The target is a YopX protein domain-containing protein from Pedobacter: MMKLTGKIILKPFATGSKSDHDAVYLETATGDYLLQQKEDNPFECSNLESFAGKNVTVEGELTDYLFIANGVTEVE

The starting binder is an antibody Fv, made of heavy-chain and light-chain variable domains: VH: QVQLVQSGAEVKKPGASVKVSCKAFGYAFLPNLIHWVRQAPGQGLEWVGWIYGLNGYTNYAQKFQGRVTMTRDTSISTAYMELSRLRSDDTAVYYCARDRLIRTYLDIWGQGTMVTVSS VL: DIQMTQSPSSVSASVGDRVTIACRASESIGNNLNWYQQRPGKAPQLLIYAASTLQSGVPSRFSGSGSGTDFTLTINSLQPEDFATYYCQQSDDYPWTFGGGTKLEIK

The two are predicted to dock like this:
Amino acid sequence: MMKLTGKIILKPFATGSKSDHDAVYLETATGDYLLQQKEDNPFECSNLESFAGKNVTVEGELTDYLFIANGVTEVE
Amino acid sequence: QVQLVQSGAEVKKPGASVKVSCKAFGYAFLPNLIHWVRQAPGQGLEWVGWIYGLNGYTNYAQKFQGRVTMTRDTSISTAYMELSRLRSDDTAVYYCARDRLIRTYLDIWGQGTMVTVSS
Amino acid sequence: DIQMTQSPSSVSASVGDRVTIACRASESIGNNLNWYQQRPGKAPQLLIYAASTLQSGVPSRFSGSGSGTDFTLTINSLQPEDFATYYCQQSDDYPWTFGGGTKLEIK
């Protein structure tokens, strides 16, 4: 279980395909990580999209390029 | 070493079911899709579907809907594909392959599992 | 479903030759086109993704080009280890579909 701080951004996922949609990423000093909650479908935009453009702290587990988010808190 | 290792060859009668396993080594299982692709003898490649390591969501080709079930066991980094009501035209090599979710291509393939369906 | 048509179905060539394999999609797929090599008795291996990007470890004699509906795999200066069947595959829409394959035989 870890915490990361960064900016939530949207990036194209499956770019240029019929499955094209925006995916939610956490932009950090060490890289961009795909954000998913345990219940998220990988081909649907996560409800974490509502934090787009905001600085947040996410709590969860990092595994390779994916951060599995258990909680998200906006940083003031 | 990154690899996918599949279970051994199967011989089945029409009407039976088969379950093929695909164990991942050397990489994180959860963030990836495992696709299943089959190849009938002397034929091309046919996409069957995928399963998401994180939560077990699946997407199946319509032609297999109702006959295929994909599952995974995250504790042993293993994906499974079960095909039921087998018929002779299901005879094929069944491959599992990794799709790093953010990439949309199959970069690591298992060695294949021959499934033979015959009377 | 998006139909992928490869041509030719087989080709015979000599070491050192340049070989070109065509792949056509039944509708525009942008650059969502991958190429795989399958040596006899082996699993397919990724050669090229996004129409033209070489996978790590793939020799520079392989190249891909095209977008939309018409795509080409080119092998410059053919080597003995290139004897294989080549498949294109679209990743634009599900179900993912493959071309019928091109068997490359060495004279």
């Amino acid at each position: 279980m870890m915490k990361l701080t960064g900016k939530i951004i949207l990036k194209p996922f499956a770019t240029g395909s019929k499955s094209d949609h925006d995916a939610v990423y956490l932009e950090t000093a060490t890289g961009d990580y795909l954000l998913q909650q345990k219940e998220d479908n990988p081909f649907e935009c996560s409800n974490l999209e509502s934090f787009a453009g905001k600085n947040v702290t996410v709590e969860g587990e990092l595994t390779d390029y994916l951060f599995i988010a258990n909680g998200v808190t906006e940083v003031e | 070493q990154v690899q996918l290792v599949q279970s051994g060859a199967e011989v089945k009668k029409p009407g039976a079911s088969v379950k093929v396993s695909c164990k991942a080594f050397g990489y994180a299982f959860l963030p990836n899709l495992i696709h299943w692709v089959r190849q009938a003898p002397g034929q091309g490649l046919e996409w069957v579907g995928w399963i998401y390591g994180l939560n077990g969501y699946t997407n199946y080709a319509q032609k297999f809907q109702g006959r295929v079930t994909m599952t995974r066991d995250t504790s042993i980094s293993t994906a499974y594909m079960e095909l039921s009501r087998l018929r002779s035209d299901d005879t094929a090599v069944y491959y599992c392959a990794r799709d790093r979710l953010i990439r949309t291509y199959l970069d690591i393939w298992g060695q294949g599992t021959m499934v033979t369906v015959s009377s | 479903d998006i139909q992928m048509t490869q041509s030719p179905s087989s080709v015979s060539a000599s070491v050192g030759d340049r070989v070109t394999i065509a792949c056509r999609a039944s509708e525009s797929i942008g650059n969502n086109l991958n190429w795989y090599q399958q040596r006899p008795g082996k699993a397919p291996q990724l050669l090229i993704y996004a129409a033209s990007t070489l996978q790590s470890g793939v020799p520079s004699r392989f190249s891909g080009s095209g977008s939309g509906t018409d795509f080409t795999l080119t092998i410059n200066s053919l080597q003995p280890e290139d004897f294989a069947t080549y498949y294109c595959q679209q990743s634009d829409d599900y179900p993912w579909t493959f071309g019928g394959g091109t068997k490359l035989e060495i004279k």

Residues are numbered sequentially along each chain, without a standard antibody scheme. The site on the target combines strand residues, including Phe13, Gln36, Leu66 and Ile68, with several loops. Heavy-chain CDR-H1 and CDR-H3 meet at target Tyr65, while CDR-H2 follows the target loop from Lys38 to Phe43. The light chain lies against target Gly16 to Lys18 and also reaches target Phe43.

Each step tries one mutation on the incumbent, the best design so far. Every structure, gain, loss and neutral result here is a computational estimate rather than a measurement.

## Step 1: heavy-chain Arg100 to Trp

Heavy-chain Arg100, in CDR-H3, forms a salt bridge with target Asp64 and rests against target Tyr65. Relative to the incumbent, mutating it to Trp makes the predicted interaction much weaker, so the starting design stays.

The variant has no reliable modelled placement on the target, which leaves no new contacts to inspect. Trp cannot pair its charge with Asp64 as Arg does, since it has none, and its rigid rings may not fit where the flexible Arg lies. Either difference could account for the loss.

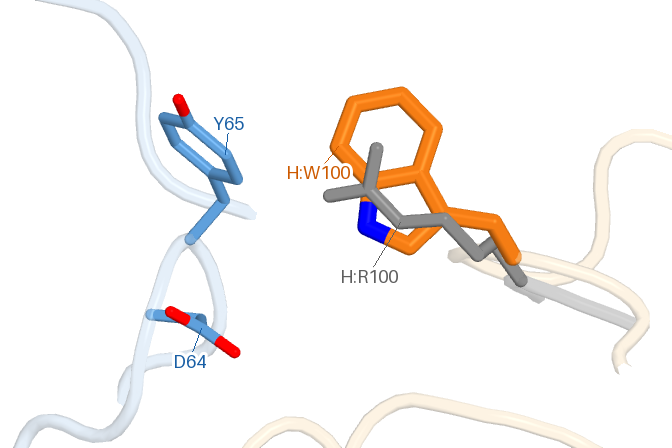
Heavy-chain Arg100 to Trp, with the old side chain in gray, the new one in orange, and target Asp64 and Tyr65 in blue. Each close-up shows one of several predicted models, with close polar atoms joined by dashes; the text goes by what most predictions agree on, which may be fewer bonds.

## Step 2: heavy-chain Pro31 to His

In CDR-H1, heavy-chain Pro31 sits against target Tyr65 and Leu66, and its backbone hydrogen-bonds to Tyr65. The probable effect of His here is a large impairment of binding, and Pro is retained.

No trustworthy complex emerges. Pro is compact and restricts the backbone, so a larger, more polar His may both crowd the contact and relax the loop shape that presents the hydrogen bond.

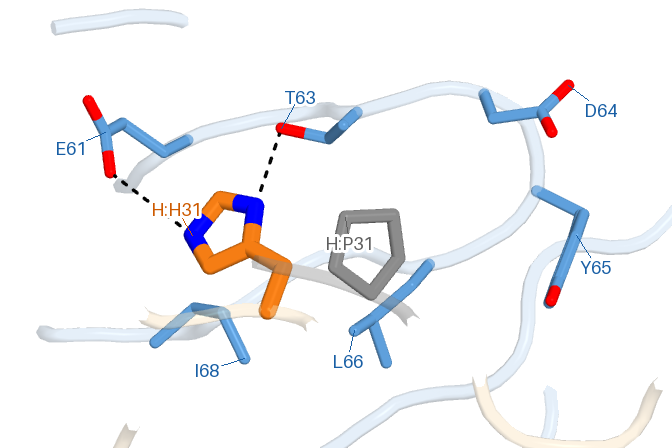
Heavy-chain Pro31 to His, with nearby target residues including Thr63, Tyr65 and Leu66.

## Step 3: light-chain Asp92 to Thr

Light-chain Asp92, in CDR-L3, touches target Ser17 and holds target Lys18 through both a salt bridge and a hydrogen bond between backbones. The modelled grip of the Thr variant neither tightens nor loosens appreciably, and the incumbent stands.

Thr keeps the Ser17 contact and the backbone bond. It gives up the salt bridge, but neighbouring light-chain Asp93 now forms one with Lys18. That handover probably explains why the charge at position 92 can be spared.

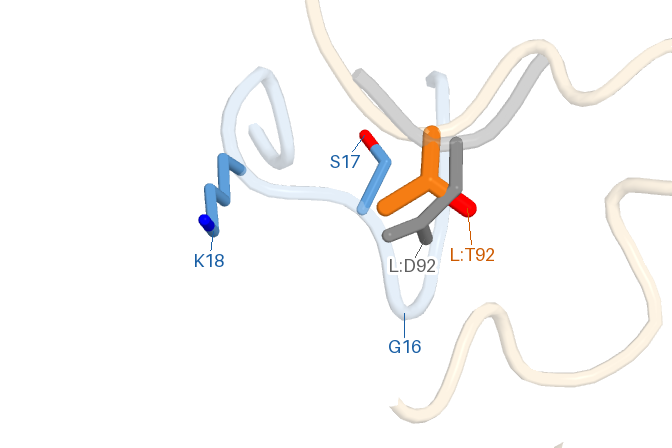
Light-chain Asp92 to Thr beside target Gly16, Ser17 and Lys18.

## Step 4: heavy-chain Asn55 to Lys

Heavy-chain Asn55, in CDR-H2, hydrogen-bonds to the backbone of target Lys38 and Asp40. Compared with the incumbent, the Lys variant is predicted to interact far more weakly, and it is dropped.

Its position on the target is too uncertain to interpret. A short amide can donate and accept hydrogen bonds at close range, whereas Lys is long and only donates, so it probably cannot reproduce the fit to this loop.

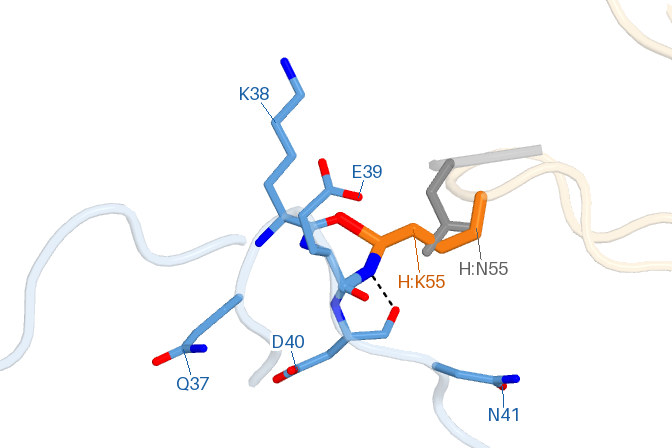
Heavy-chain Asn55 to Lys alongside the target loop from Gln37 to Asn41.

## Step 5: heavy-chain Asn55 to Asp

Asp nearly matches the shape of heavy-chain Asn55, the residue bonded to the backbone of target Lys38 and Asp40. The computed verdict on this mutation is a severe impairment, so Asn stays.

Again there is no dependable bound structure. Asp lacks the amide's hydrogen-bond donor and brings negative charge near target Glu39 and Asp40. With both Lys and Asp faring badly, the likely requirement is a neutral side chain with the hydrogen-bonding pattern of Asn.

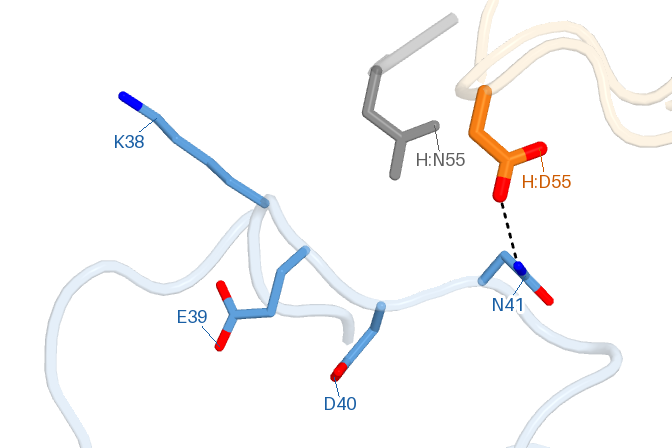
Heavy-chain Asn55 to Asp with target Lys38, Glu39, Asp40 and Asn41.

## Step 6: heavy-chain Arg103 to Glu

Heavy-chain Arg103 lies in CDR-H3 without any lasting contact with the target, and Glu reverses its charge. The predicted grip of this variant tightens, and it becomes the incumbent.

Glu103 makes no persistent contact either. Elsewhere, heavy-chain Tyr57 gains packing against target Pro42, while light-chain Asp92 loses its packing against target Ser17. These shifts do not clearly explain the gain, which may come from longer-range electrostatics or a change in the loop's preferred shape.

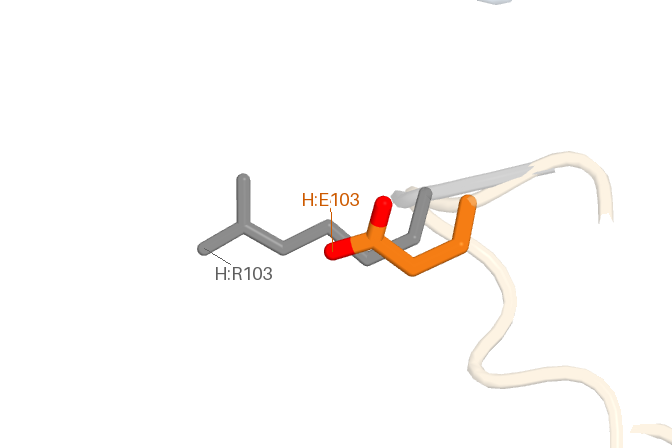
Heavy-chain Arg103 to Glu, with no target residue near enough to be drawn.

## Step 7: heavy-chain Pro31 to Tyr

This mutation puts an aromatic ring where heavy-chain Pro31 meets target Tyr65 and Leu66. Against the incumbent, which now carries Glu103, it is expected to weaken the interaction greatly and is discarded.

The modelled variant finds no convincing way to sit on the target. A nearby target Tyr does not guarantee useful ring stacking: as with His, the added bulk or the lost backbone restraint probably outweighs anything the ring offers.

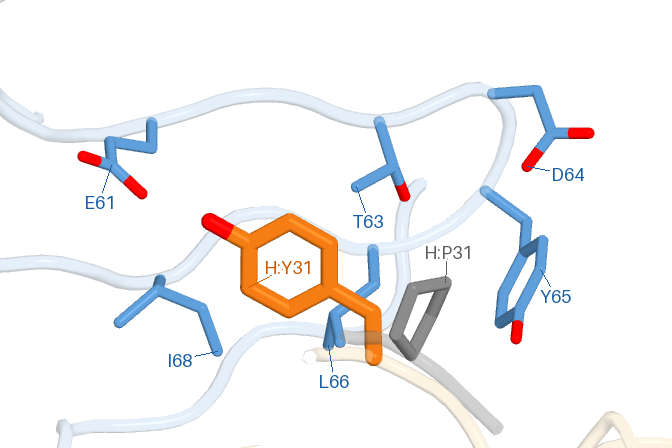
Heavy-chain Pro31 to Tyr, with target residues including Asp64, Tyr65, Leu66 and Ile68.

## Step 8: heavy-chain Thr104 to Leu

Heavy-chain Thr104, in CDR-H3, has no consistent partner on the target at this stage. Changing it to the larger, nonpolar Leu is a probable wash for binding, so Thr remains.

Leu reaches target Ala14 and Phe43, and heavy-chain Pro31 picks up target Thr63. However, heavy-chain Trp50 loses its packing against target Pro42. The gains and the loss may cancel, which is a reason to inspect the whole interface after any mutation.

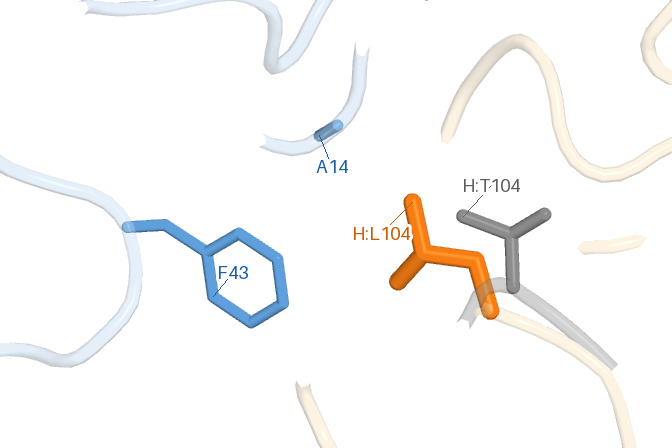
Heavy-chain Thr104 to Leu near target Ala14 and Phe43.

## Step 9: heavy-chain Pro31 to Met

Met offers a flexible, nonpolar replacement for heavy-chain Pro31 against target Tyr65 and Leu66. The variant's computed grip loosens sharply, and the incumbent is unchanged.

No bound arrangement can be assigned with confidence. Since Met fares as poorly as His and Tyr, neither polarity nor aromaticity is a sufficient explanation. All three are larger than Pro and lack its backbone ring, so size, loop geometry or both are the likely constraint.

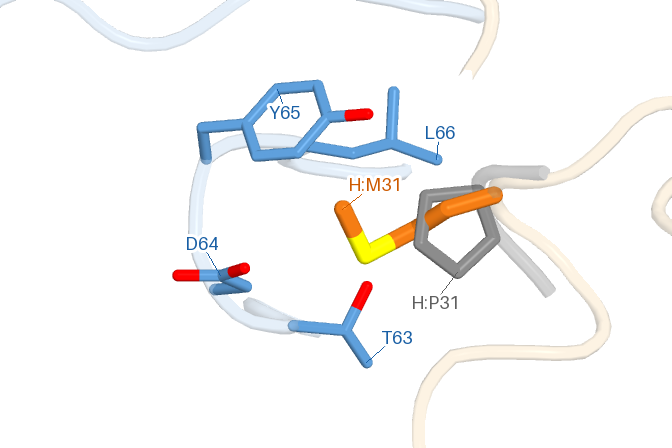
Heavy-chain Pro31 to Met beside target Thr63, Asp64, Tyr65 and Leu66.

## Step 10: heavy-chain Ala28 to Arg

Heavy-chain Ala28, in CDR-H1, only grazes target Thr63 and Asp64. Relative to the incumbent, Arg at this position makes the predicted interaction weaker, and Ala is kept.

Arg packs against both target residues but forms no salt bridge with Asp64. Light-chain Asp92 regains target Ser17, while heavy-chain Tyr57 loses target Pro42. Confining a long, charged side chain without pairing its charge may cost more than the extra packing returns.

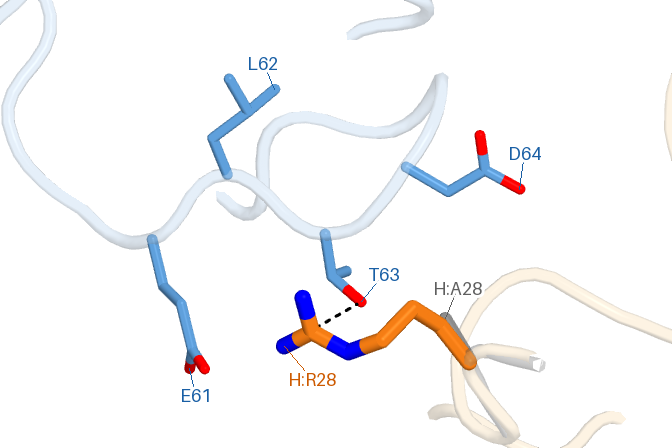
Heavy-chain Ala28 to Arg with target Glu61, Leu62, Thr63 and Asp64.

## Step 11: heavy-chain Leu101 to Tyr

Heavy-chain Leu101, in CDR-H3, nestles among target Phe13, Pro42, Phe43 and Tyr65, with a hydrogen bond from its backbone to Tyr65. The forecast for Tyr in its place is impaired binding, so the mutation is not adopted.

Tyr keeps most of these contacts, reaches target Leu34 and adds a hydrogen bond to the Pro42 backbone. It loses Phe43, however, and heavy-chain Ile102 comes away from target Tyr65. The larger ring seems to disturb a hydrophobic cluster more than its new bond can repay.

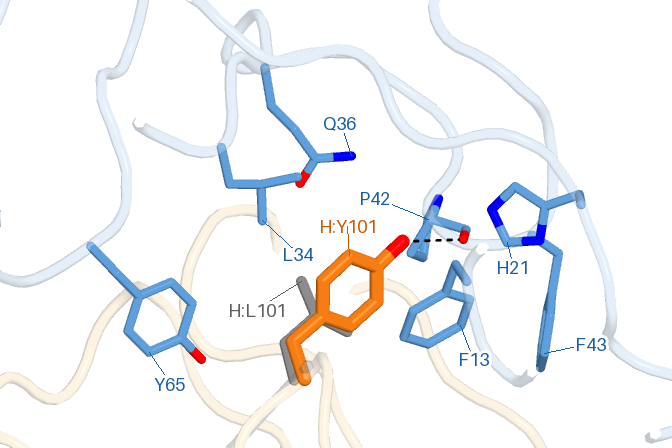
Heavy-chain Leu101 to Tyr among target residues including Phe13, Leu34, Pro42, Phe43 and Tyr65.

## Step 12: heavy-chain Asp99 to Gln

Heavy-chain Asp99, also in CDR-H3, makes no sustained contact with the target. With the longer, neutral Gln in its place, the modelled grip tightens. Gln99 joins Glu103 in the new incumbent.

Gln itself just brushes target Phe43, but heavy-chain Pro31 now packs against target Thr63, and heavy-chain Leu101 against target Leu34. Removing a charge beside a hydrophobic patch may make that patch easier to bury and let the surrounding loops settle closer.

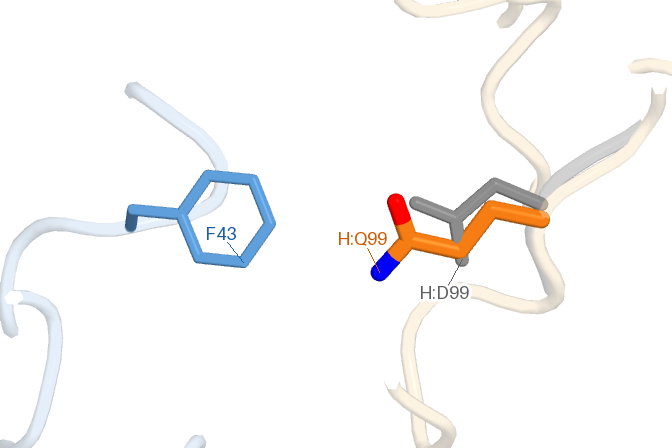
Heavy-chain Asp99 to Gln near target Phe43.

## Step 13: heavy-chain Leu54 to Ile

Heavy-chain Leu54, in CDR-H2, leans on target Ile68. Swapping it for its isomer Ile leaves the predicted interaction about as strong as the incumbent's, and Leu stays.

The new side chain keeps Ile68 and adds target Lys38 and Leu66, while heavy-chain Tyr57 loses target Pro42. The position appears to accept either branched hydrophobic shape, with no evident reward for touching more residues.

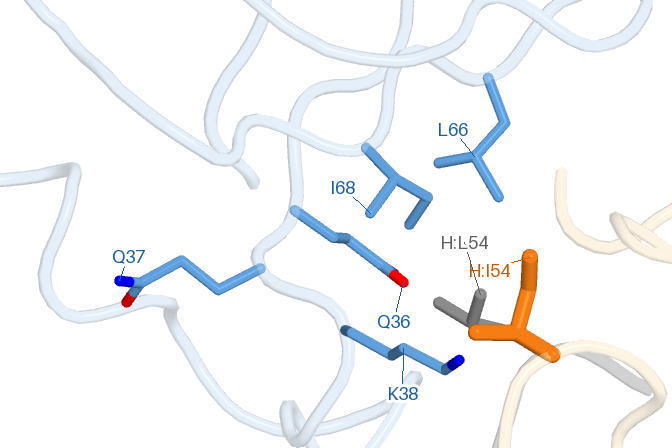
Heavy-chain Leu54 to Ile, with target residues including Lys38, Leu66 and Ile68.

## Step 14: light-chain Ser91 to Asp

Light-chain Ser91, in CDR-L3, has only a glancing contact with target Ser17. Mutation to Asp is a probable improvement in computed binding, and it is carried forward with heavy-chain Gln99 and Glu103.

Asp91 remains at the fringe of Ser17. Heavy-chain Leu33 gains packing with target Pro42 and heavy-chain Thr104 with target Phe13, while light-chain Asn32 loses its hydrogen bond to the backbone of target Gly16. Asp's own contacts do not explain the result, though it may subtly change how the two chains present their loops.

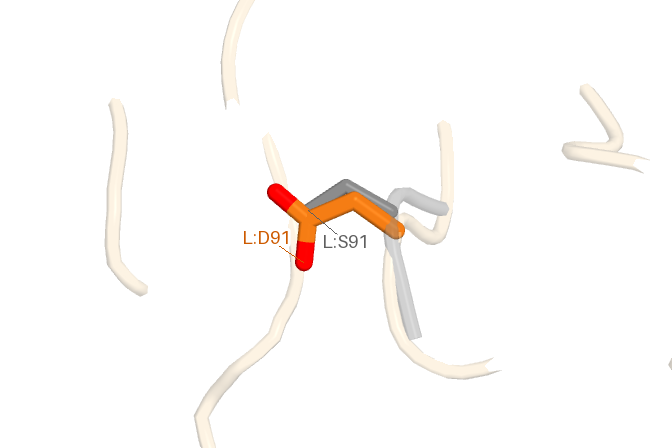
Light-chain Ser91 to Asp, with no target residue close enough to appear.

## Step 15: light-chain Tyr94 to Phe

In the incumbent, light-chain Tyr94 of CDR-L3 only skims target Ser19 and Phe43. Mutating it to Phe, which removes the hydroxyl, makes the predicted interaction stronger, and this variant becomes the incumbent.

Phe94 packs against target Phe43, as light-chain Trp96 now does too, while heavy-chain Leu101 gives up that contact. Heavy-chain Tyr57 trades packing with target Pro42 for target Glu39. Without a polar hydroxyl to accommodate, the ring can probably sit more snugly in an aromatic cluster around Phe43.

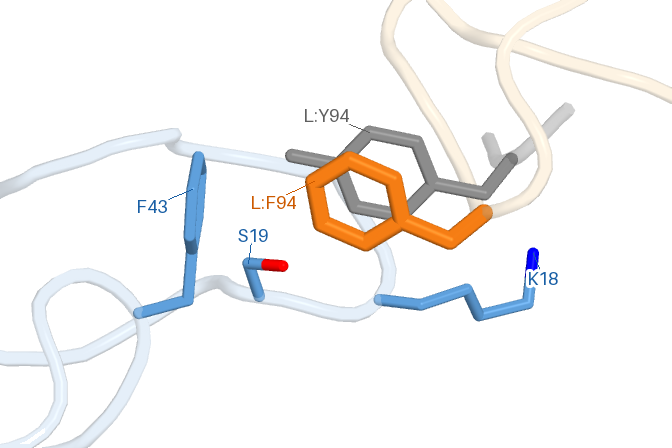
Light-chain Tyr94 to Phe with target Lys18, Ser19 and Phe43.

## The resulting design

The best design overall carries heavy-chain Asp99 to Gln and Arg103 to Glu, together with light-chain Ser91 to Asp and Tyr94 to Phe. It is predicted to bind far better than the starting design, and its interface is modelled with confidence.

Its sequence is: VH: QVQLVQSGAEVKKPGASVKVSCKAFGYAFLPNLIHWVRQAPGQGLEWVGWIYGLNGYTNYAQKFQGRVTMTRDTSISTAYMELSRLRSDDTAVYYCARQRLIETYLDIWGQGTMVTVSS VL: DIQMTQSPSSVSASVGDRVTIACRASESIGNNLNWYQQRPGKAPQLLIYAASTLQSGVPSRFSGSGSGTDFTLTINSLQPEDFATYYCQQDDDFPWTFGGGTKLEIK

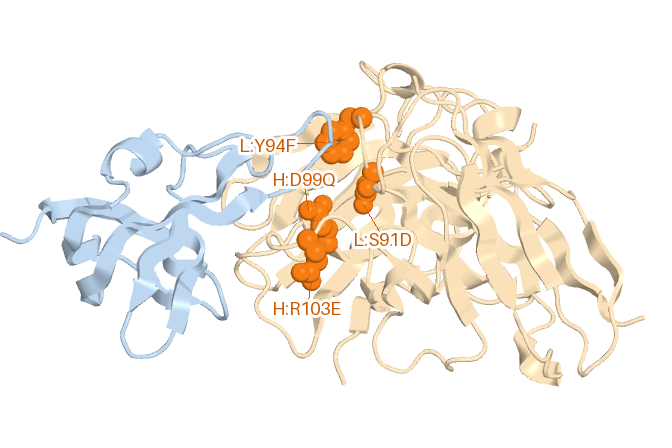
The whole final complex, with the target in pale blue, the binder in pale orange and the side chains that differ from the start as orange spheres.

## What this target wants from a binder

The predictions favor nonpolar and aromatic side chains around target Pro42 and Phe43. Heavy-chain Leu33 and Trp50 cover both, and light-chain Phe94 and Trp96 close in on Phe43. Heavy-chain Leu101 links Pro42 to target Tyr65, which is also held by heavy-chain Pro31, Asn32, Arg100 and Ile102. Pro is strongly preferred at position 31 over every replacement tried. Arg is strongly preferred to Trp at 100, although its salt bridge is absent from the final model, so shape may matter as much as charge.

Along the target loop from Lys38 to Asp40, the models favor neutral hydrogen-bonding partners for the backbone, supplied by heavy-chain Asn55 and Tyr57. Nearby, heavy-chain Tyr52 bonds to target Gln36, and either Leu or Ile at heavy-chain 54 covers target Ile68. Target Lys18 pairs with acidic light-chain Glu27 and Asp92, with Asp93 apparently able to stand in for the latter.

The predictions argue against bulkier residues at heavy-chain 31, 100 and 101, either charge at heavy-chain 55, and Arg at heavy-chain 28. They favor preserving the established contacts and tuning residues that touch the target lightly or not at all: neutral Gln at heavy-chain 99, acidic side chains at heavy-chain 103 and light-chain 91, and a ring without a hydroxyl at light-chain 94.